The binder covers a patch of the putative hydrolase YdeN, from Actinomycetes, made of loops and short helical stretches. Exposed proline, tyrosine and tryptophan rings lie there among acidic and polar side chains. All structures and effects on binding described here are computed predictions, and nothing is measured in an experiment.

Target sequence: MWNRSFLILHGVENRRPAEHWQYDLAQRLREHGEQVFYPQLPDPDQPSLDAWVEAIEAELRMMRGERVVVCHSLGCAAWFHVAARRGETPAADRVLLVGPPGPSAFSWDAIAGFTPEPLDLTRLKLAVATPRLVCSDNDPYCPEGAAEVFGRPLGCDVDLLTGAGHLAIPDGYGPWPSALDWCLDPGTRLTVN

Starting binder, a 63-residue minibinder: RNVFEIIESMTREEAEELLELAEREGASDLLIRIIKGFLSSNFPFPERGTGRTVEELLREIMS

Here is the predicted structure of the unmutated complex.
């Protein structure tokens, strides 16, 4: 019997590379005896919102115990839509949002279908617990500032990391101990790598 | 082509020139922040550009 389950949602153009913090996180959580769902979301270079939501919903049906969702980039936007389709009943107990794309990024045709623009973020129930948002002050894909455009309307607990870029492999986000620590102990702050 | 696709196709040197030109031409605060975000992060700029001038690319972005 699993005490909790982790669902890891990657971003656009991601095939779960071994050098990514999400890959390391999955391995480390499994080493700690945790159940981890880390699906390859379909067509990562030309993602479909409906296909990603369907894949995420399939994983959610298999989760047991405390349900913890860990999102990077487009995975955050996908989770906003999953939550919106569920209404008042959260599908997860905790959520970590890492580097969500800002409104301007959805001008990019490949991800335009994931825009949160039609969603009322002030009404969105992402999880039972207060969502944790981790973002950087220099994310090129969120020039608007994620703390303002997502943290404030969603009511997130925010970790703003200086100089973290898009929190991706080139930015130094391979193994990321504080992400693991938060997964195991939700009071933990996420810190720069 | 959107702004992200254009900047991602530039060399770092071209993106630096783009920032200077965009500031001179009075581009929006949002565009300036996007360019600065790429330059201040560890984005892996390509070694070769597209062969188009920075002026042509800025004009396309701002059109």
């Amino acid at each position: 019997m699993w005490n909790r389950s982790f669902l890891i949602l990657h971003g656009v153009e991601n095939r779960r590379p071994a050098e990514h913090w999400q890959y390391d996180l999955a391995q480390r959580l499994r080493e700690h005896g945790e159940q981890v769902f880390y699906p390859q979301l379909p067509d990562p270079d030309q993602p479909s919102l409906d296909a990603w939501v369907e894949a995420i919903e399939a994983e959610l049906r298999m989760m047991r115990g405390e349900r913890v969702v860990v999102c990077h980039s487009l995975g955050c936007a996908a989770w906003f839509h999953v939550a919106a389709r569920r209404g008042e009943t959260p599908a997860a107990d905790r959520v970590l949002l890492v580097g969500p794309p800002g409104p301007s990024a959805f001008s990019w045709d490949a991800i335009a279908g994931f825009t949160p623009e039609p969603l009322d973020l002030t009404r969105l129930k992402l999880a039972v617990a207060t969502p944790r948002l981790v973002c950087s002050d220099n994310d090129p894909y969120c020039p608007e500032g994620a703390a303002e455009v997502f943290g404030r309307p969603l009511g997130c607990d925010v970790d703003l990391l200086t100089g973290a870029g898009h929190l991706a492999i080139p930015d130094g986000y391979g193994p990321w101990p504080s992400a693991l620590d938060w997964c195991l102990d939700p009071g933990t702050r996420l810190t720069v790598n | 082509r959107n702004v992200f696709e254009i900047i991602e196709s530039m060399t770092r040197e071209e993106a630096e020139e783009l920032l200077e030109l965009a500031e001179r031409e009075g581009a929006s605060d949002l565009l300036i922040r996007i360019i600065k975000g790429f330059l201040s992060s560890n984005f892996p700029f390509p070694e070769r550009g597209t062969g188009r001038t920075v002026e042509e690319l800025l004009r396309e972005i701002m059109s």

At the outset, the binder's first helix and the loop before it meet the target's Ser104, Ala105, Ser107, Trp108 and Tyr141. Its third helix lies along the target loop from Asn138 to Glu144, and the binder loop that follows reaches the target's Pro170 and Asp171. Mutations are always in the binder.

The first mutant changes valine 3 to proline, glycine 37 to asparagine and proline 44 to arginine, and the modelled interaction gets stronger. In the third helix, Gly37 only grazes the target's Asn138 and Pro140, whereas Asn37 rests against Asn138, Asp139 and Pro140 and hydrogen-bonds to the Asp139 backbone. Pro3 brushes the target's Ser107, and Arg44 keeps the contact with Pro170. The binder's Ser41 and Asn42 also settle against Pro140 and Asp171, respectively. The new amide is a plausible contributor, though its effect is not isolated. This mutant becomes the running best.

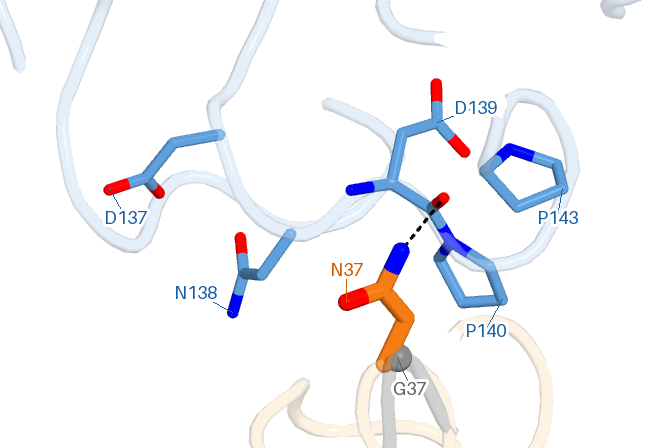
Glycine 37 to asparagine beside the target's Asn138, Asp139 and Pro140, with the old side chain gray, the new one orange and target residues blue. These views use one predicted model apiece and draw its polar contacts as dashes; some don't hold up in repeat predictions, and the text doesn't count them.

Asparagine 2 to arginine with phenylalanine 38 to alanine is predicted to impair binding severely. The pose shifts, and position 2 leaves the target's Ser107 and Trp108 to lie against its Glu31, close to the like charge of its Arg28. Ala38 has no steady contact where the phenylalanine ring met the target's Pro140 and Tyr141, and the binder's Phe4, Glu8 and Leu30 lose contacts too. The missing ring and the new charge could both matter. Neither mutation is kept.

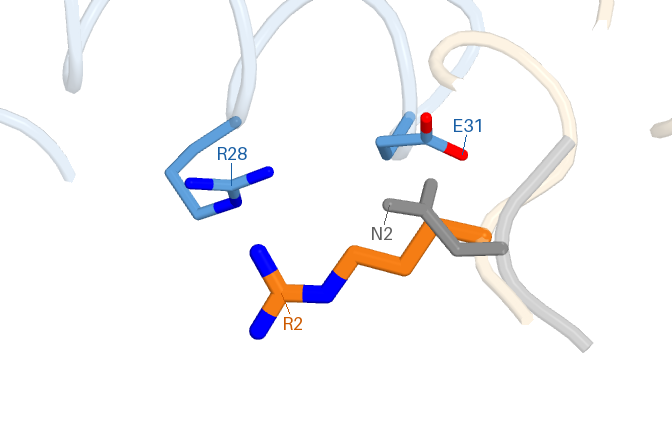
Asparagine 2 to arginine near the target's Arg28 and Glu31, with the old binder laid onto the new pose.

With arginine 33 to histidine and arginine 44 to lysine, the modelled interaction gets much weaker. The binder adopts a different pose. His33 gives up the target's Pro143 for Pro140, Tyr141, His166 and a hydrogen bond to Asp171, while Lys44 loses the hold on Pro170. These new contacts evidently do not make up for the original arrangement, and both arginines stay.

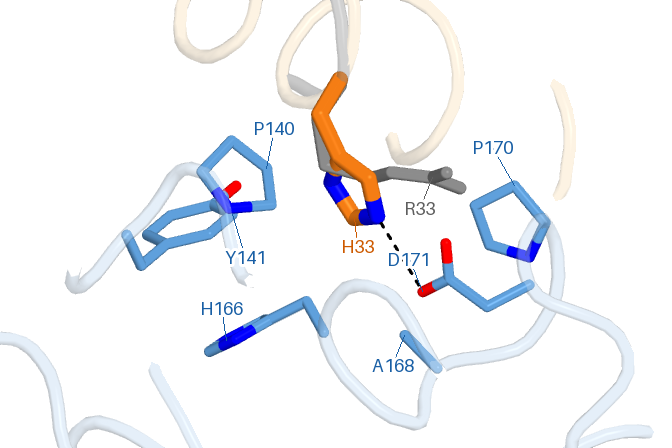
Arginine 33 to histidine near the target's Pro140, Tyr141, His166 and Asp171, with the old binder laid onto the new pose.

Changing asparagine 37 to tyrosine and asparagine 42 to tyrosine is predicted to impair binding greatly. The asparagines were hydrogen-bonded to the target's Asp139 and Asp171, respectively, but the mutant cannot be placed reliably, so its contacts are unknown. Bulky rings may not fit where the binder runs so close to the target. The running best is unchanged.

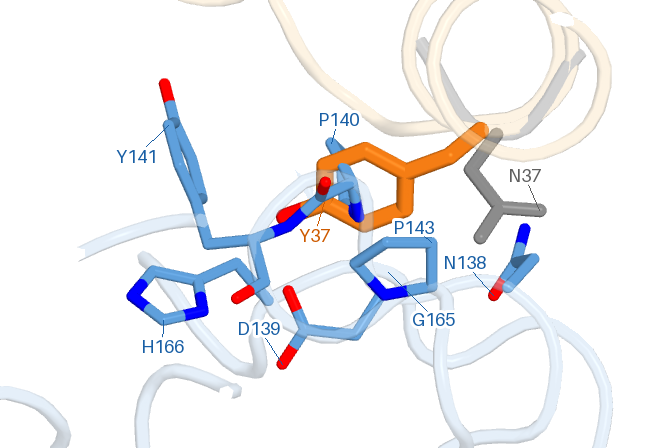
Asparagine 37 to tyrosine near the target's Asn138, Asp139 and Pro140, laid onto the earlier design's pose.

Isoleucine 34 to lysine, on its own, makes the modelled interaction much weaker. Both side chains touch the target's Pro143, so the contacts do not explain the loss. A branched hydrocarbon probably suits the nonpolar proline ring better than a flexible, charged chain does. Ile34 is retained.

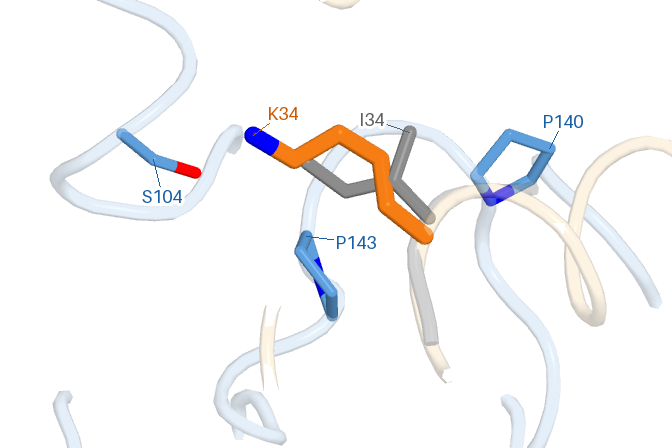
Isoleucine 34 to lysine beside the target's Ser104, Pro140 and Pro143.

The next mutant combines isoleucine 34 to methionine with phenylalanine 38 to leucine, and the modelled interaction again gets far weaker. Met34 still meets the target's Pro143, but Leu38 reaches only Pro140 and loses Tyr141. In the following loop, the binder's Ser41 lets go of Pro140, and its Asn42 lets go of Asp171. Staying hydrophobic is not enough for this pair, which suggests that shape matters too. Both mutations are dropped.

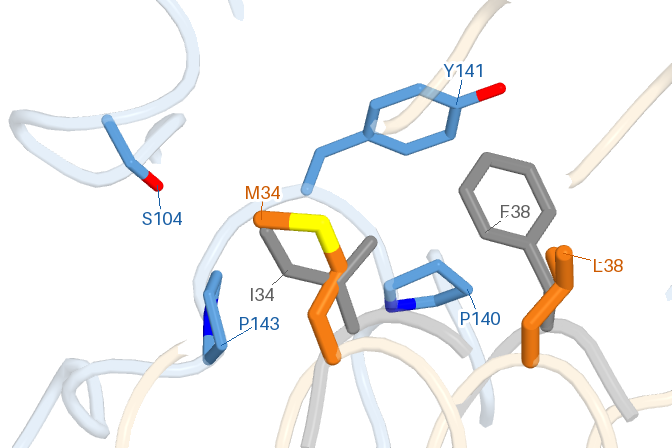
Isoleucine 34 to methionine and phenylalanine 38 to leucine beside the target's Pro140, Tyr141 and Pro143.

Together, asparagine 2 to glutamate, glutamate 8 to tryptophan and phenylalanine 38 to methionine are predicted to impair binding sharply. No dependable pose emerges. The mutations replace the binder's Glu8, which hydrogen-bonds to the target's Tyr141, and the ring that lies against that same tyrosine. They also put a charge at the position that touched Trp108. The causes cannot be separated, and nothing is carried forward.

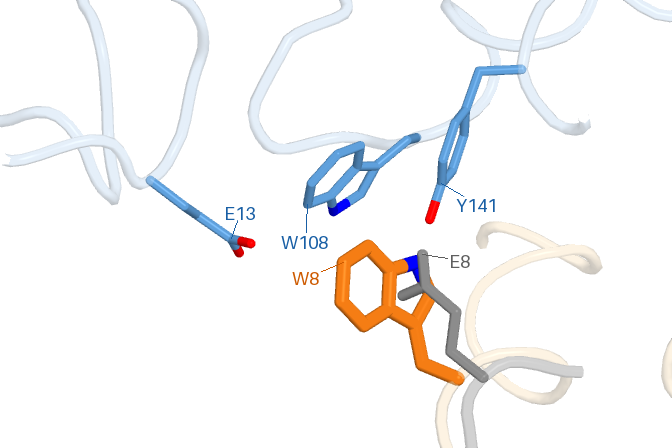
Glutamate 8 to tryptophan near the target's Trp108 and Tyr141, laid onto the earlier design's pose.

For leucine 30 to tyrosine, asparagine 37 to serine and asparagine 42 to isoleucine, the modelled interaction gets much weaker. The binder's position is uncertain. Previously these residues touched separate stretches of the target: Pro143 and Glu144, Asn138 to Pro140, and Pro170 and Asp171. Serine may be too short to reach the Asp139 backbone, but either of the other mutations could be responsible. The mutant is set aside.

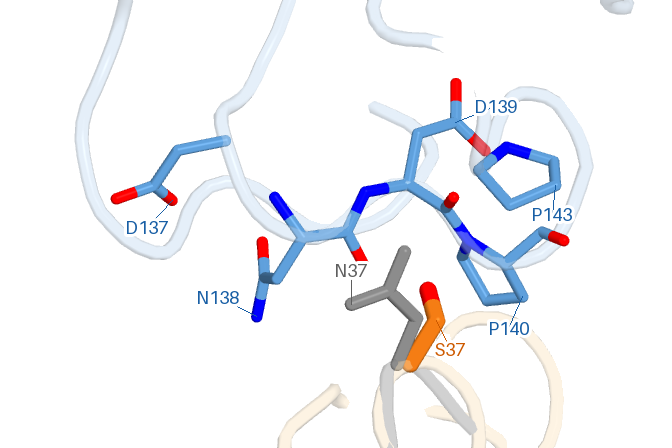
Asparagine 37 to serine near the target's Asn138, Asp139 and Pro140, laid onto the earlier design's pose.

Phenylalanine 4 to histidine, paired with asparagine 37 to serine, is predicted to impair binding heavily. Again the pose is unresolved. The binder's Phe4 lies against the target's Ser104, Ala105 and Tyr141, where a smaller, more polar ring may fit less well. Ser37 is shared with the previous mutant, which casts suspicion on it without isolating it. The running best stands.

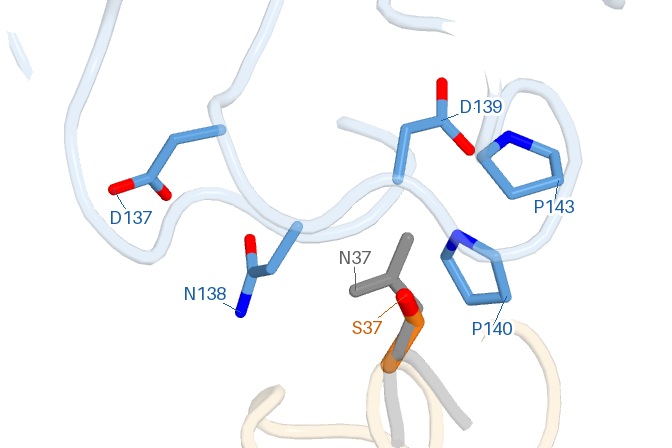
Asparagine 37 to serine beside the target's Asp137, Asn138, Asp139, Pro140 and Pro143.

Asparagine 42 to glycine is predicted to improve binding. The residue no longer leans on the target's Pro170 and Asp171, yet its backbone hydrogen bond to Asp171 survives. The useful part of this loop position therefore seems to be the main chain, and glycine may let it turn with less strain or crowding. Gly42 joins the running best.

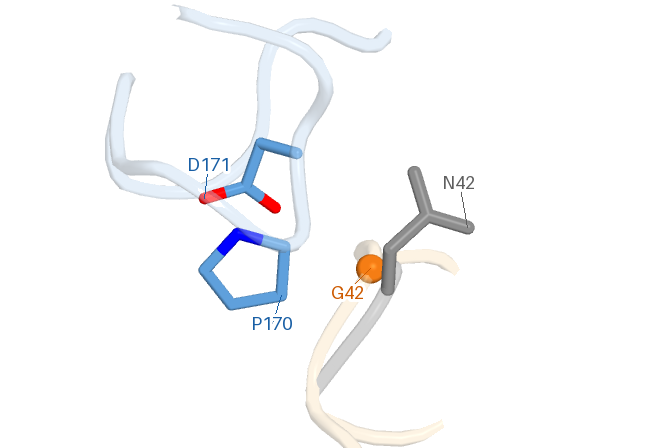
Asparagine 42 to glycine beside the target's Pro170 and Asp171.

With asparagine 2 to serine and leucine 30 to isoleucine, the modelled interaction gets stronger. Ser2 touches the target's Trp108, and Ile30 touches its Pro143 and Glu144, just as their predecessors did. The contacts offer no explanation, although a subtle change in fit is possible. Both mutations pass into the running best, with neither credited alone.

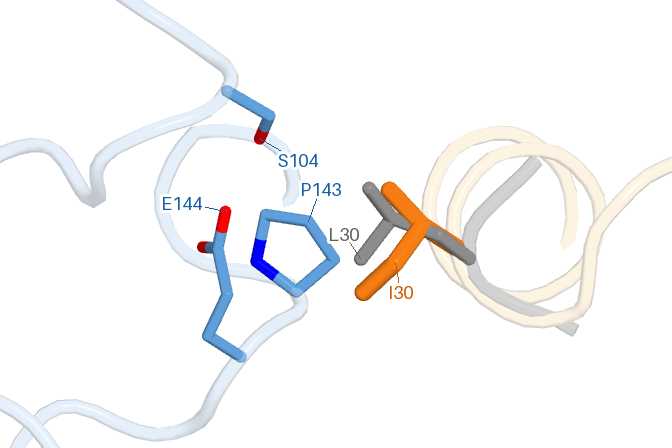
Leucine 30 to isoleucine beside the target's Ser104, Pro143 and Glu144.

Introducing glutamate 5 to arginine, phenylalanine 38 to glutamate and arginine 44 to lysine is predicted to impair binding severely. The mutant finds no reliable placement. The old residues met the target's Trp108, its Pro140 and Tyr141, and its Pro170, respectively. A carboxylate seems a poor replacement for a ring lying against other rings, especially on an acidic loop, though the other mutations may contribute. All are discarded.

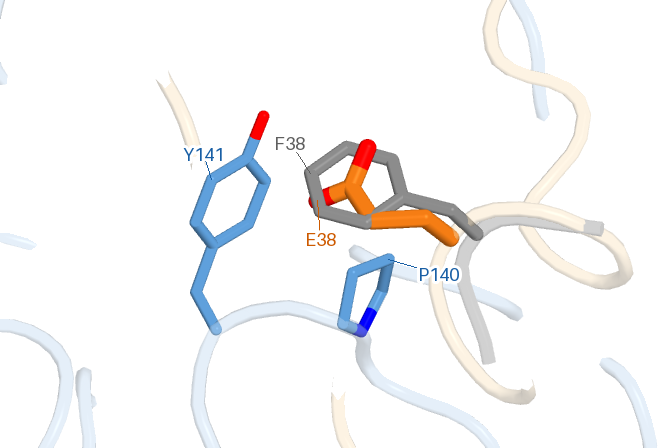
Phenylalanine 38 to glutamate near the target's Pro140 and Tyr141, laid onto the earlier design's pose.

When serine 2 to arginine, phenylalanine 4 to tyrosine and asparagine 37 to aspartate are combined, the modelled interaction gets far weaker. There is no trustworthy pose to inspect. Aspartate keeps asparagine's size but lacks its side-chain hydrogen-bond donor and would bring negative charge close to the target's Asp139. The added hydroxyl near the target's Ala105 and Tyr141, or the long arginine by its Trp108, might also interfere. None is adopted.

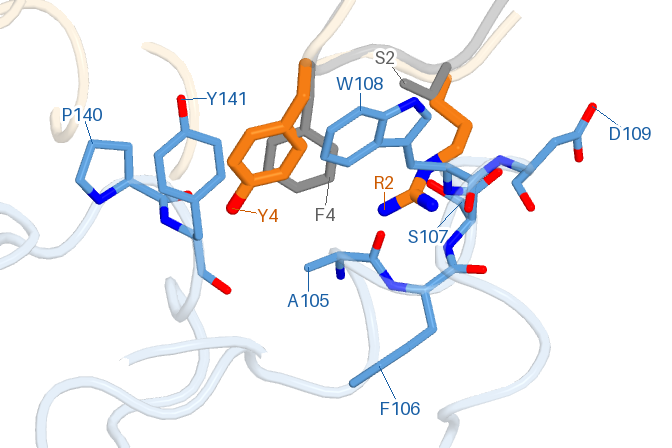
Phenylalanine 4 to tyrosine and serine 2 to arginine near the target's Ala105, Trp108 and Tyr141, laid onto the earlier design's pose.

Phenylalanine 38 to leucine with serine 40 to arginine is predicted to impair binding greatly. As before, Leu38 keeps the target's Pro140 but misses Tyr141. Ser40 hydrogen-bonds to the target's Asn138 through both backbone and side chain, whereas Arg40 only skims it. Either loss could be costly, and the running best remains.

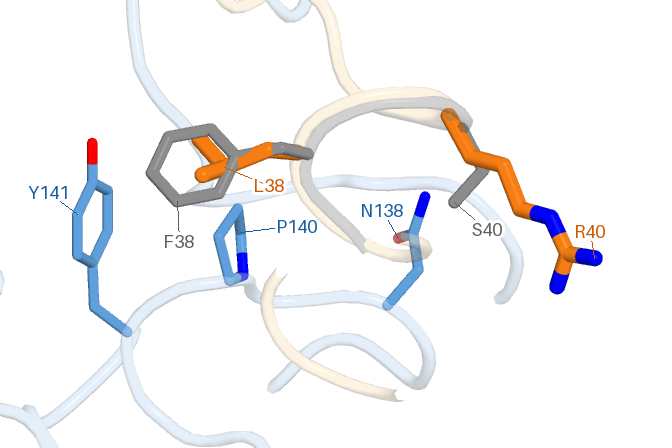
Phenylalanine 38 to leucine and serine 40 to arginine beside the target's Asn138, Pro140 and Tyr141.

Serine 41 to alanine makes the modelled interaction much weaker. Ala41 still touches the target's Pro140, but farther away the binder's Ser2 loses Trp108, and its Ile30 loses Pro143 and Glu144. The local contact does not account for this. The hydroxyl perhaps shapes the loop and so helps seat the whole binder. Ser41 is kept.

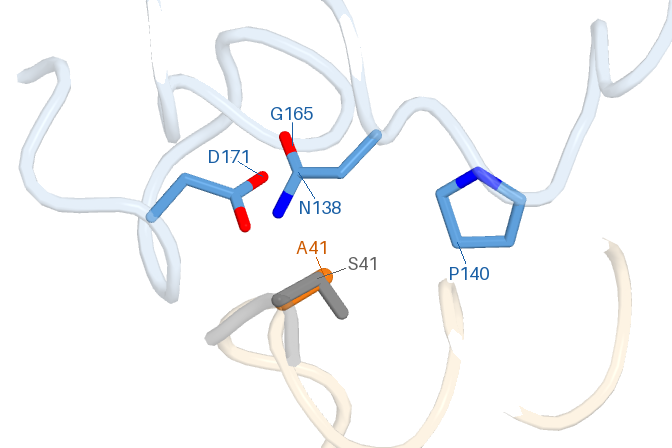
Serine 41 to alanine beside the target's Asn138, Pro140, Gly165 and Asp171.

Isoleucine 30 to valine leaves the modelled interaction about the same. The shorter side chain keeps the target's Pro143 and loses Glu144, suggesting that the glutamate contact adds little. Ile30 stays in the running best.

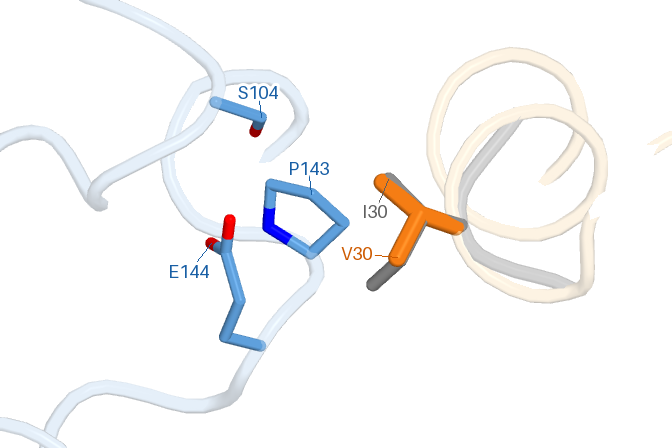
Isoleucine 30 to valine beside the target's Ser104, Pro143 and Glu144.

The best design overall carries Ser2, Pro3, Ile30, Asn37, Gly42 and Arg44. Its interface is confidently modelled, and it is predicted to bind far better than the starting design.

Final sequence: RSPFEIIESMTREEAEELLELAEREGASDILIRIIKNFLSSGFRFPERGTGRTVEELLREIMS

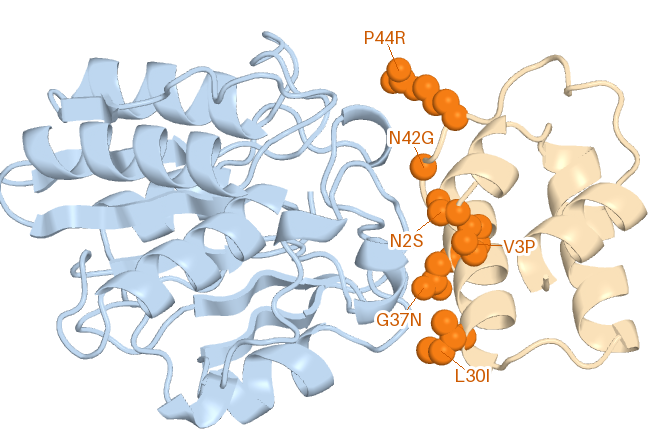
The whole final complex, with the target pale blue, the binder pale orange and side chains that differ from the start shown as orange spheres.

On this target, the predictions favor nonpolar side chains over the exposed rings. The binder's Phe4 and Phe38 both meet the target's Tyr141, with Phe38 also covering Pro140, while Ile34 and a branched residue at position 30, isoleucine or valine, cover Pro143. Around these, the predictions favor hydrogen bonds from the binder's Glu8 to Tyr141, Arg33 to the Pro143 backbone, Asn37 to the Asp139 backbone and Ser40 to Asn138. The binder's loop does best with serine at 41 and glycine at 42, whose backbone bonds to the target's Asp171. At the edges, Ser2 and Glu5 rest on the target's Trp108, and Arg44 on its Pro170.

The clearest things to avoid are lysine at binder position 34 and alanine at 41, each tested alone. Every mutant that replaces Phe4, Asn37 or Phe38 also has much weaker predicted binding, as do those with a charge at 2, arginine at 40, a bulky residue at 42 or lysine at 44, although those mutations only ever appear alongside others.